User: What is the target, and where does the antibody Fv meet it?

Reply: It is a polymerase nucleotidyl transferase domain-containing protein. The site is a largely hydrophobic patch of helix, strand and loop, with several acidic residues. All structures and outcomes here are computed, not measured.

User: The target sequence is: MRPSEVLEKNREAIREATKRFNAANPRVFGSVARGEDRPDSDLDILVDALPGTTLFDLGGLLEELTDIMRGTEIHLLTPGDFPERVRVKVLQEAKPV

The starting binder is: VH: EVQLVESGGGLVQPGGSLRLSCAASGYTGSFNLINWVRQAPGKGLEWVGRINLNSGNTQYSGKFKGRFTISADTSKNTAYLQMNSLRAEDTAVYYCARMEFLRGLTLKVWGQGTLVTVSS VL: DIQMTQSPSSLSASVGDRVTITCRSSQSLLWSNGVNVLEWYQQKPGKAPKLLIYKASNLQSGVPSRFSGSGSGTDFTLTISSLQPEDFATYYCFQIRDDILTFGQGTKVEIK

The predicted pose of the binder on its target:
Amino acid sequence: MRPSEVLEKNREAIREATKRFNAANPRVFGSVARGEDRPDSDLDILVDALPGTTLFDLGGLLEELTDIMRGTEIHLLTPGDFPERVRVKVLQEAKPV
Amino acid sequence: EVQLVESGGGLVQPGGSLRLSCAASGYTGSFNLINWVRQAPGKGLEWVGRINLNSGNTQYSGKFKGRFTISADTSKNTAYLQMNSLRAEDTAVYYCARMEFLRGLTLKVWGQGTLVTVSS
Amino acid sequence: DIQMTQSPSSLSASVGDRVTITCRSSQSLLWSNGVNVLEWYQQKPGKAPKLLIYKASNLQSGVPSRFSGSGSGTDFTLTISSLQPEDFATYYCFQIRDDILTFGQGTKVEIK
Repeated sequence: MRPSEVLEKNREAIREATKRFNAANPRVFGSVARGEDRPDSDLDILVDALPGTTLFDLGGLLEELTDIMRGTEIHLLTPGDFPERVRVKVLQEAKPV
Repeated sequence: EVQLVESGGGLVQPGGSLRLSCAASGYTGSFNLINWVRQAPGKGLEWVGRINLNSGNTQYSGKFKGRFTISADTSKNTAYLQMNSLRAEDTAVYYCARMEFLRGLTLKVWGQGTLVTVSS
Repeated sequence: DIQMTQSPSSLSASVGDRVTITCRSSQSLLWSNGVNVLEWYQQKPGKAPKLLIYKASNLQSGVPSRFSGSGSGTDFTLTISSLQPEDFATYYCFQIRDDILTFGQGTKVEIK
């Protein structure tokens, strides 16, 4: 199953988990956002950290998303996890969950 | 599977410099964080700092007054620890460890360590 | 920085003994979701540390069930219910609550 199909089945679960772990604005980027994903592609998810969000919160979110979408490799990042130049391109490419 | 190999340790005189490498192989997914941890002979573990290999963002223990710099070469999936103005008390085995996010934030994968000896 | 203090610094014990090691943090390690962000590591001479316990009480895969972790807030305990020959090592607590991470000073468990 392609990650884009896995995303479609789980959009609401991703939104709910994101809020629970003190994050916001879940988006996808990479091959899924470009419509180029293959069955072995990763699902690249971008979130905004809210005030007070920690690495522990984000690790917990990654853990939960990985459990929800077993069989698909989940990559979770924030805009701050990119160099400034790349960040602009990722933000322009990203599409809302 | 992630594997880590430290290199670059050796004997150096006080005031000298040395650069350690931590080469990572295998999966490097979310938040790709490499930590440096040192241990002086007969002493406990001491966290030195970490780097996000994807972004280059670093965090340091407050103990190191700008003498140590952590950097990365993302194309080689390698972290570096640049140590300047070395002192005898910097003699230690230096480990790198990858922070794993699944099942908590843990230092599950460690390298073998590389020995730095600072001596006249 | 969160300071981590272990007690005792060393102990001598025989095979089969129950061993208890304590760790005290200078600030609460209890996160808002009820999870304690504390870990325990084992280190044998000449080897890298090995993860034993995460989130204060969760046993890492492959670690024997004689190891257990307990405690909350600022006071934590590692227990070895029946000490085995391979358990003679140094044990460290480690906090991951802050951006600056810290180990306890270590507890060496030696053969009596």

How do we keep track?

Reply: Numbering is sequential along each chain. Binder residues are marked VH or VL; all others are the target's. Each trial is compared with the template, the best design so far.

User: What do three VH edits do: S to R at position 30, L to R at 33 and L to I at 102?

Reply: The design ranks worse. In CDR-H1, VH S30 hydrogen-bonds to the L76 backbone and VH L33 packs against L55, while VH L102 in CDR-H3 meets E63 and T66. The variant cannot be placed reliably, but arginine probably suits those leucine surroundings poorly.

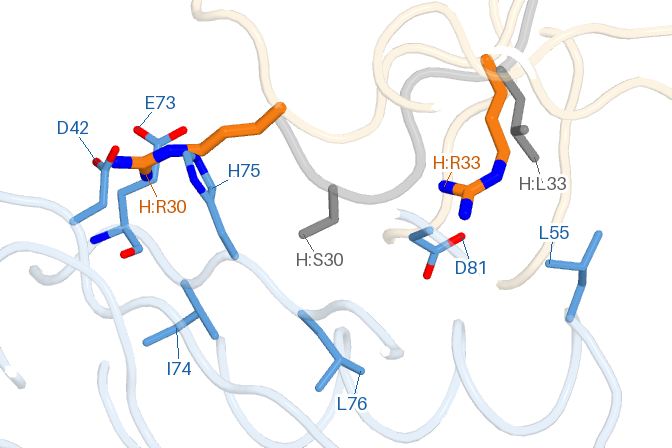
VH S to R at 30 and L to R at 33, overlaid on the earlier pose near target L55 and L76, with old side chains gray, new ones orange and target residues blue. Throughout, dashed lines are the polar contacts of just the one model drawn; only those that persist from model to model count as bonds in the text.

User: And L to M at VH position 102, with W to Y at VL 31?

Reply: Predicted binding is much stronger, and this becomes the template. The flexible methionine additionally reaches L62. In CDR-L1, tyrosine keeps tryptophan's packing on F56 and D57 but hydrogen-bonds to T54 instead of D57. VL D99 in CDR-L3 now meets T54 and L55, hydrogen-bonding to the L55 backbone. Either edit could be responsible.

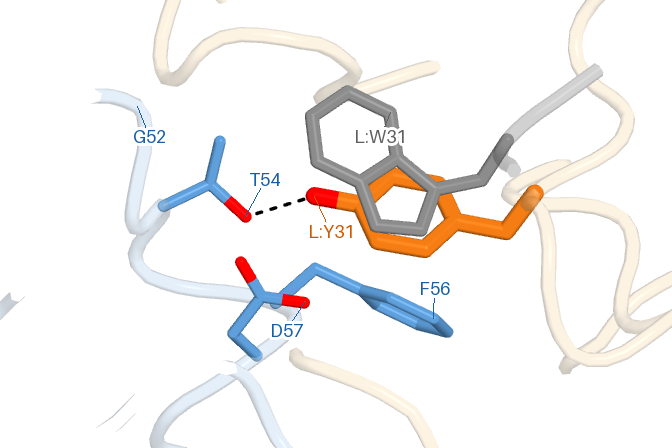
VL W to Y at 31, with target T54, F56 and D57.

User: What about N to H at VH position 54, with D to I at VL 99?

Reply: That ranks far worse, with no dependable pose. VH N54 in CDR-H2 only grazes D81 and P83. Isoleucine's side chain cannot make the hydrogen bond of VL D99, so it is the likelier cause.

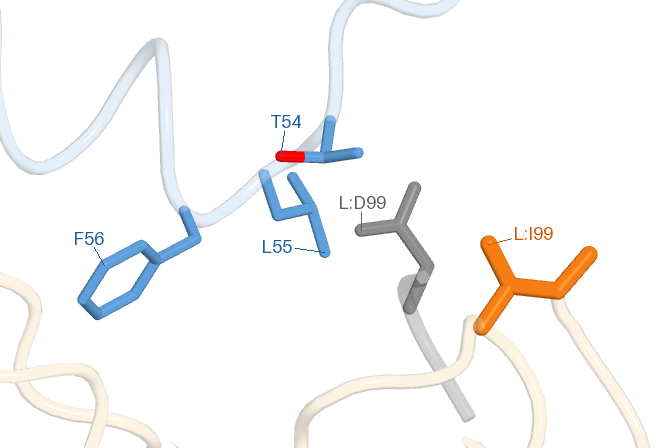
VL D to I at 99, with target T54, L55 and F56.

User: Suppose VH takes S to T at position 30, and VL takes Y to F at 31 and R to L at 97?

Reply: Predicted binding is much weaker. Threonine keeps the L76 backbone bond, and VL position 97 has no stable contact either way. Phenylalanine lacks the hydroxyl that bonds to T54, and VL D99 loses its contacts too, suggesting that this polar edge matters.

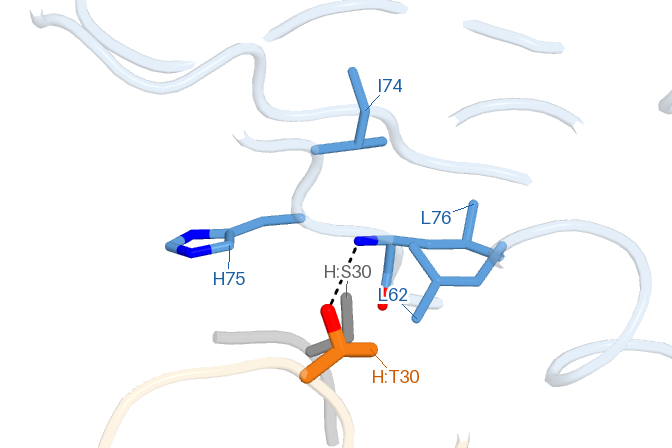
VH S to T at 30, with target L62, H75 and L76.

User: How does V to A at VL position 37 fare alone?

Reply: It ranks worse. Both side chains touch F56 from CDR-L1, but VL Y31 loses its T54 bond and VL D99 its L55 packing. New contacts from VH R50 and VL I96 apparently fail to compensate.

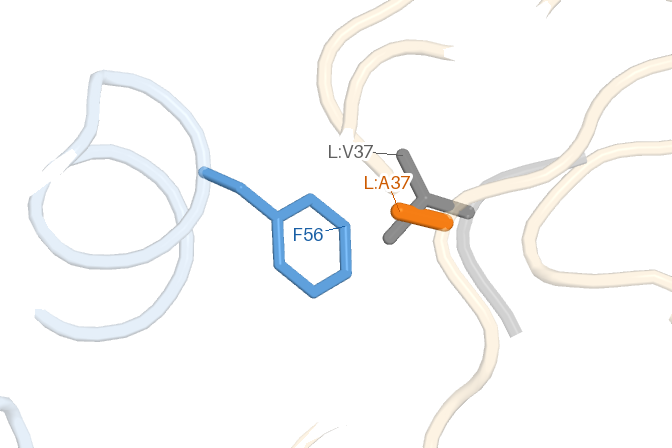
VL V to A at 37, beside target F56.

User: What about F to I at VH position 101, G to L at VH 104 and K to H at VL 55?

Reply: The result ranks far worse. The CDR-H3 ring covers L55 and G59, whereas isoleucine only brushes G59 and L62, and the leucine finds no partner. In CDR-L2, histidine gives up lysine's salt bridge to E63. Either loss may contribute.

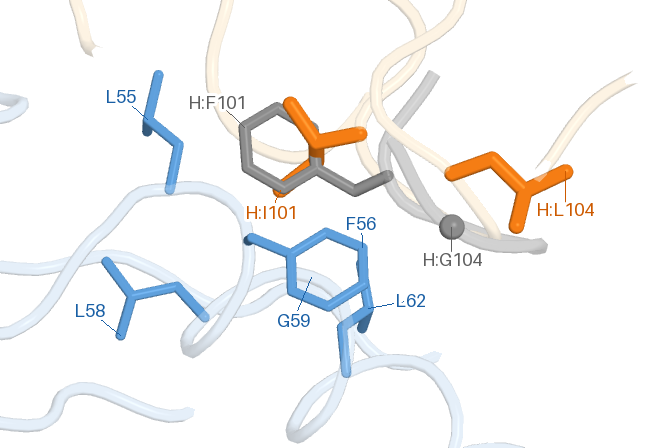
VH F to I at 101 and G to L at 104, with target L55, G59 and L62.

User: And G to F at VH position 29?

Reply: Predicted binding is stronger, giving a new template. Glycine hardly reaches H75, while the ring extends from CDR-H1 onto the target's F29, H75 and L77, probably burying more nonpolar surface.

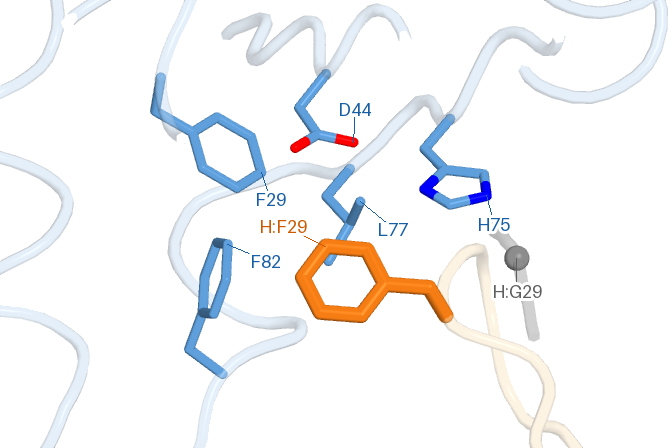
VH G to F at 29, with target F29, H75 and L77.

User: What does V to A at VL position 37 do on this template?

Reply: Here it ranks far worse. Alanine still touches F56, but VL Y31 again loses its T54 bond, and VH F29 leaves the target's F29 and L77. The smaller side chain may shift the whole Fv.

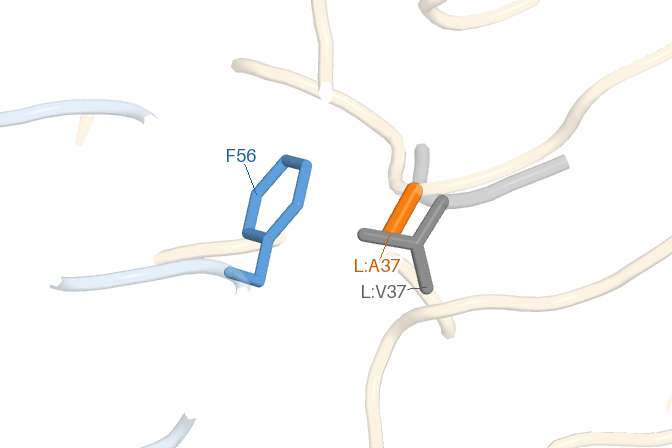
VL V to A at 37, with target F56.

User: And F to S at VH position 29?

Reply: Predicted binding is weaker. Like glycine, serine merely skims H75, supporting the idea that the ring's packing is what helps.

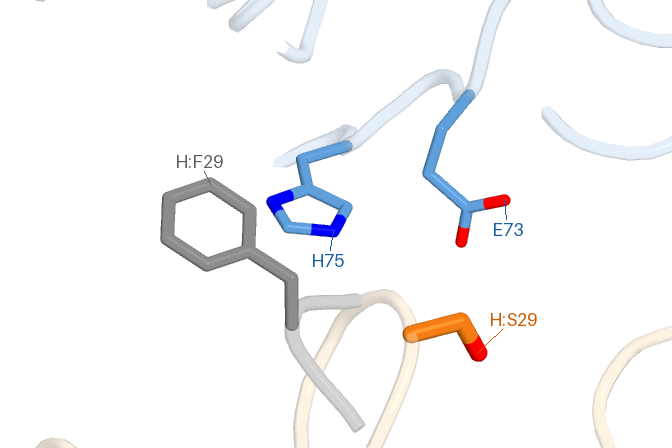
VH F to S at 29, with the old binder overlaid on the new pose, near target E73 and H75.

User: What about M to G at VH position 102, with V to A at VL 37 and R to L at VL 97?

Reply: The combination ranks better and becomes the template. Glycine gives up methionine's packing on L62, E63 and T66. VL A37 stays on F56, joined by VL L97 and VL I96 from CDR-L3, while VL Y31 loses its T54 bond but reaches F21. Repacking around F56 may explain why alanine is tolerated here, though no edit can be singled out.

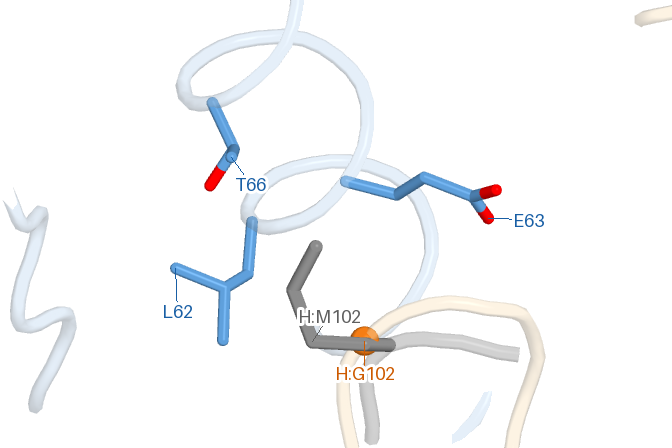
VH M to G at 102, with target L62, E63 and T66.

User: How about N to Y at VH position 52, with G to H at VH 102?

Reply: This ranks worse. Tyrosine rests against D81 without asparagine's hydrogen bond from CDR-H2. Histidine reaches L62, but VH F31 loses L58, so the extra bulk may disturb the fit.

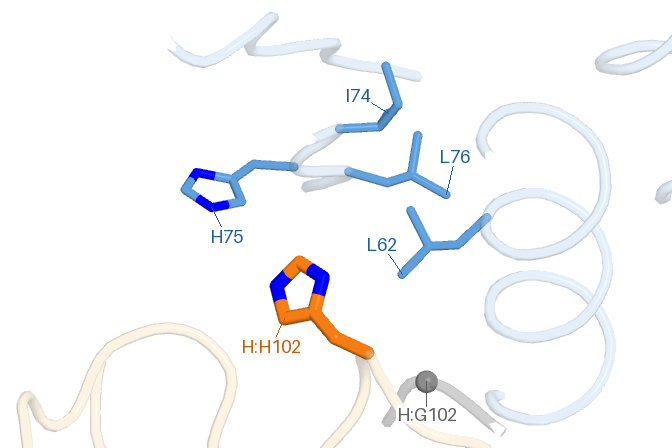
VH G to H at 102, with the old binder overlaid on the new pose, near target L62 and L76.

User: And N to V at VH position 54, with Y to K at VL 31?

Reply: Predicted binding is far weaker. Valine gains packing on P83. Lysine keeps F56 and forms a salt bridge with D57, but loses F21, and VL L97 and VL D99 shed contacts. Charge seems a poor substitute for the ring.

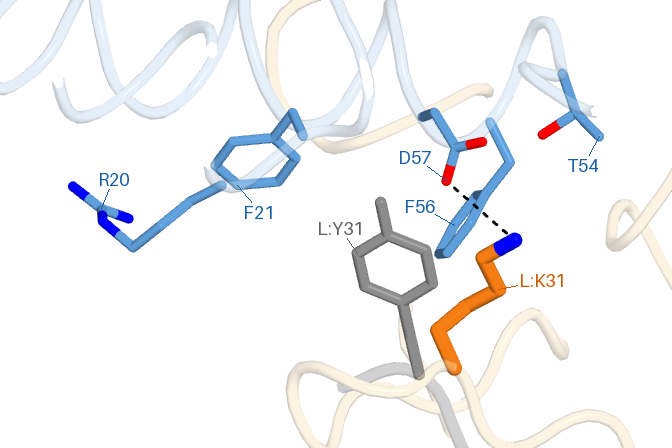
VL Y to K at 31, with target F21, F56 and D57.

User: What of M to L at VH position 99, K to G at VH 108 and I to L at VL 100?

Reply: The design ranks better, so all three enter the template. These CDR3 positions make almost no contact before or after; VH position 99 just grazes L55. Elsewhere, VH F31 regains L77 and VL D99 regains L55 packing, while VL L97 leaves F56. Any benefit looks indirect, and the contacts do not establish its cause.

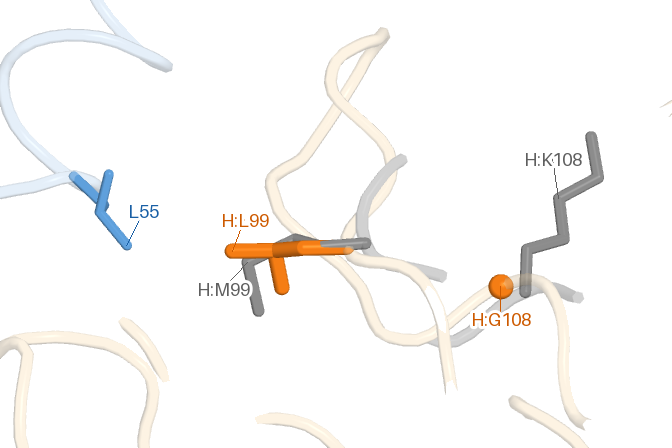
VH M to L at 99 and K to G at 108, with target L55.

User: Suppose we make G to N at VH position 102, N to L at VL 33 and D to H at VL 99?

Reply: It ranks much worse. None of the new side chains holds a lasting contact. The first two positions contribute little beforehand, so losing VL D99's packing and L55 backbone bond is the likeliest reason.

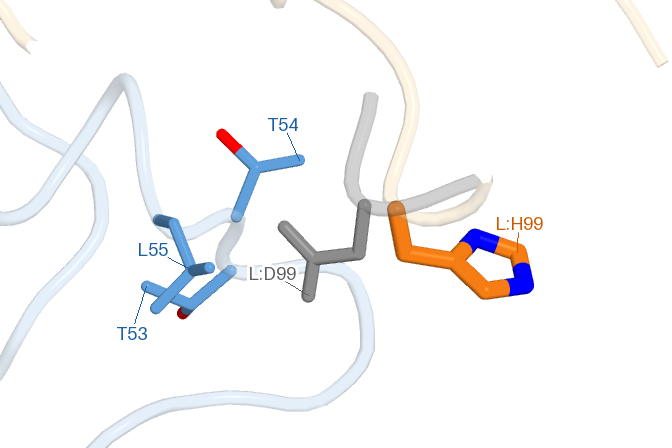
VL D to H at 99, with target T54 and L55.

User: And N to L at VH position 57?

Reply: Predicted binding is about unchanged, and the template stays. This CDR-H2 position trades a hydrogen bond to the G80 backbone for packing on G80, apparently an even exchange.

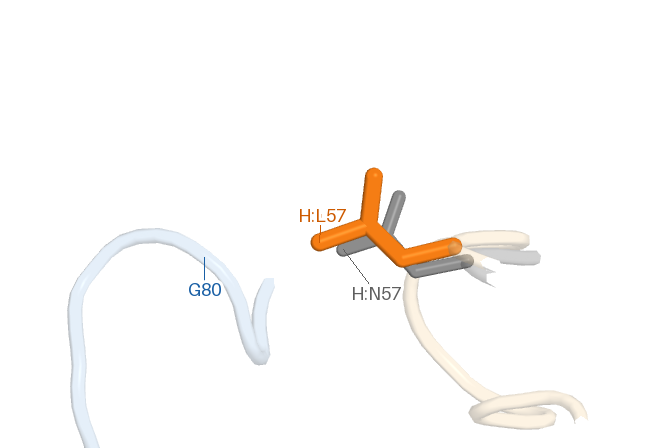
VH N to L at 57, beside target G80.

User: What about N to R at VH position 52, with V to F at VL 35?

Reply: The pair ranks far worse. Arginine forms a salt bridge with D81 and a hydrogen bond to T78, but VH S55 and VH N57 lose their G80 backbone bonds, perhaps displaced by its length. In CDR-L1, phenylalanine loses even valine's faint touch on F56.

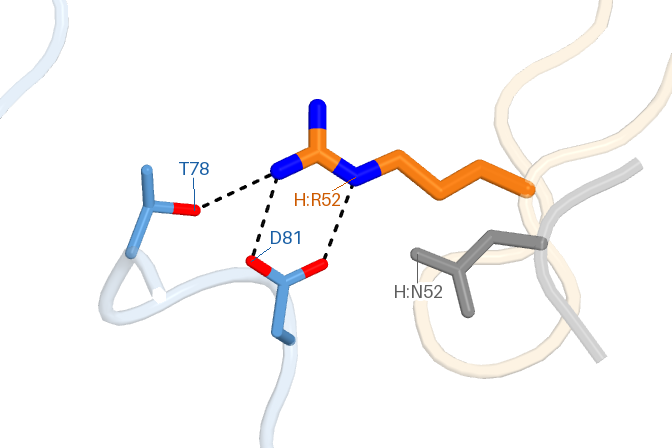
VH N to R at 52, with target T78 and D81.

User: Which design is best overall?

Reply: The template left by the edits at VH 99, VH 108 and VL 100. It ranks far better than the start and has a confidently predicted interface. Its sequence is: VH: EVQLVESGGGLVQPGGSLRLSCAASGYTFSFNLINWVRQAPGKGLEWVGRINLNSGNTQYSGKFKGRFTISADTSKNTAYLQMNSLRAEDTAVYYCARLEFGRGLTLGVWGQGTLVTVSS VL: DIQMTQSPSSLSASVGDRVTITCRSSQSLLYSNGVNALEWYQQKPGKAPKLLIYKASNLQSGVPSRFSGSGSGTDFTLTISSLQPEDFATYYCFQILDDLLTFGQGTKVEIK

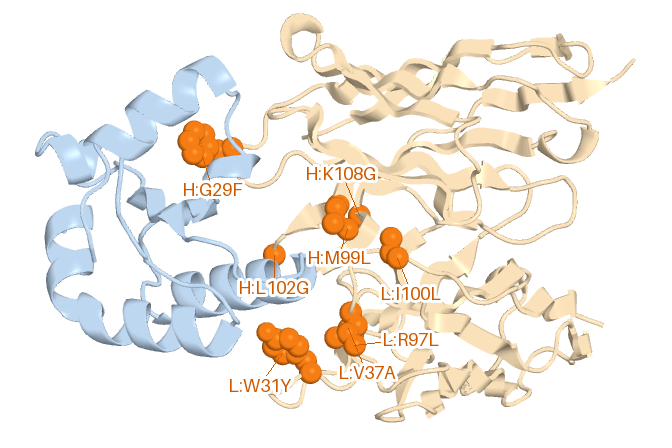
The final complex, with the target pale blue, the binder pale orange and side chains that differ from the start as orange spheres.

User: What does this target want from a binder?

Reply: The predictions favor nonpolar cover for L55 and F56, supplied by VH L33, VH L105, VL A37 and VL I96. They favor rings at VH 29 and VH 31 over the surface around L77, at VH 101 over G59, and at VL 31, where tyrosine combines packing with hydrogen bonding.

Polar contacts border that core: VL D99 to the L55 backbone, VH S30 to the L76 backbone, VH N52 to D81 and VL K55 to E63. VH 57 accepts asparagine or leucine.

The predictions disfavor a small residue at VH 29 and shrinking VL 37 alone. Less certainly, since other edits accompany them, they disfavor replacing VL D99, enlarging VH 52, and adding a salt bridge at the expense of ring packing or backbone hydrogen bonds.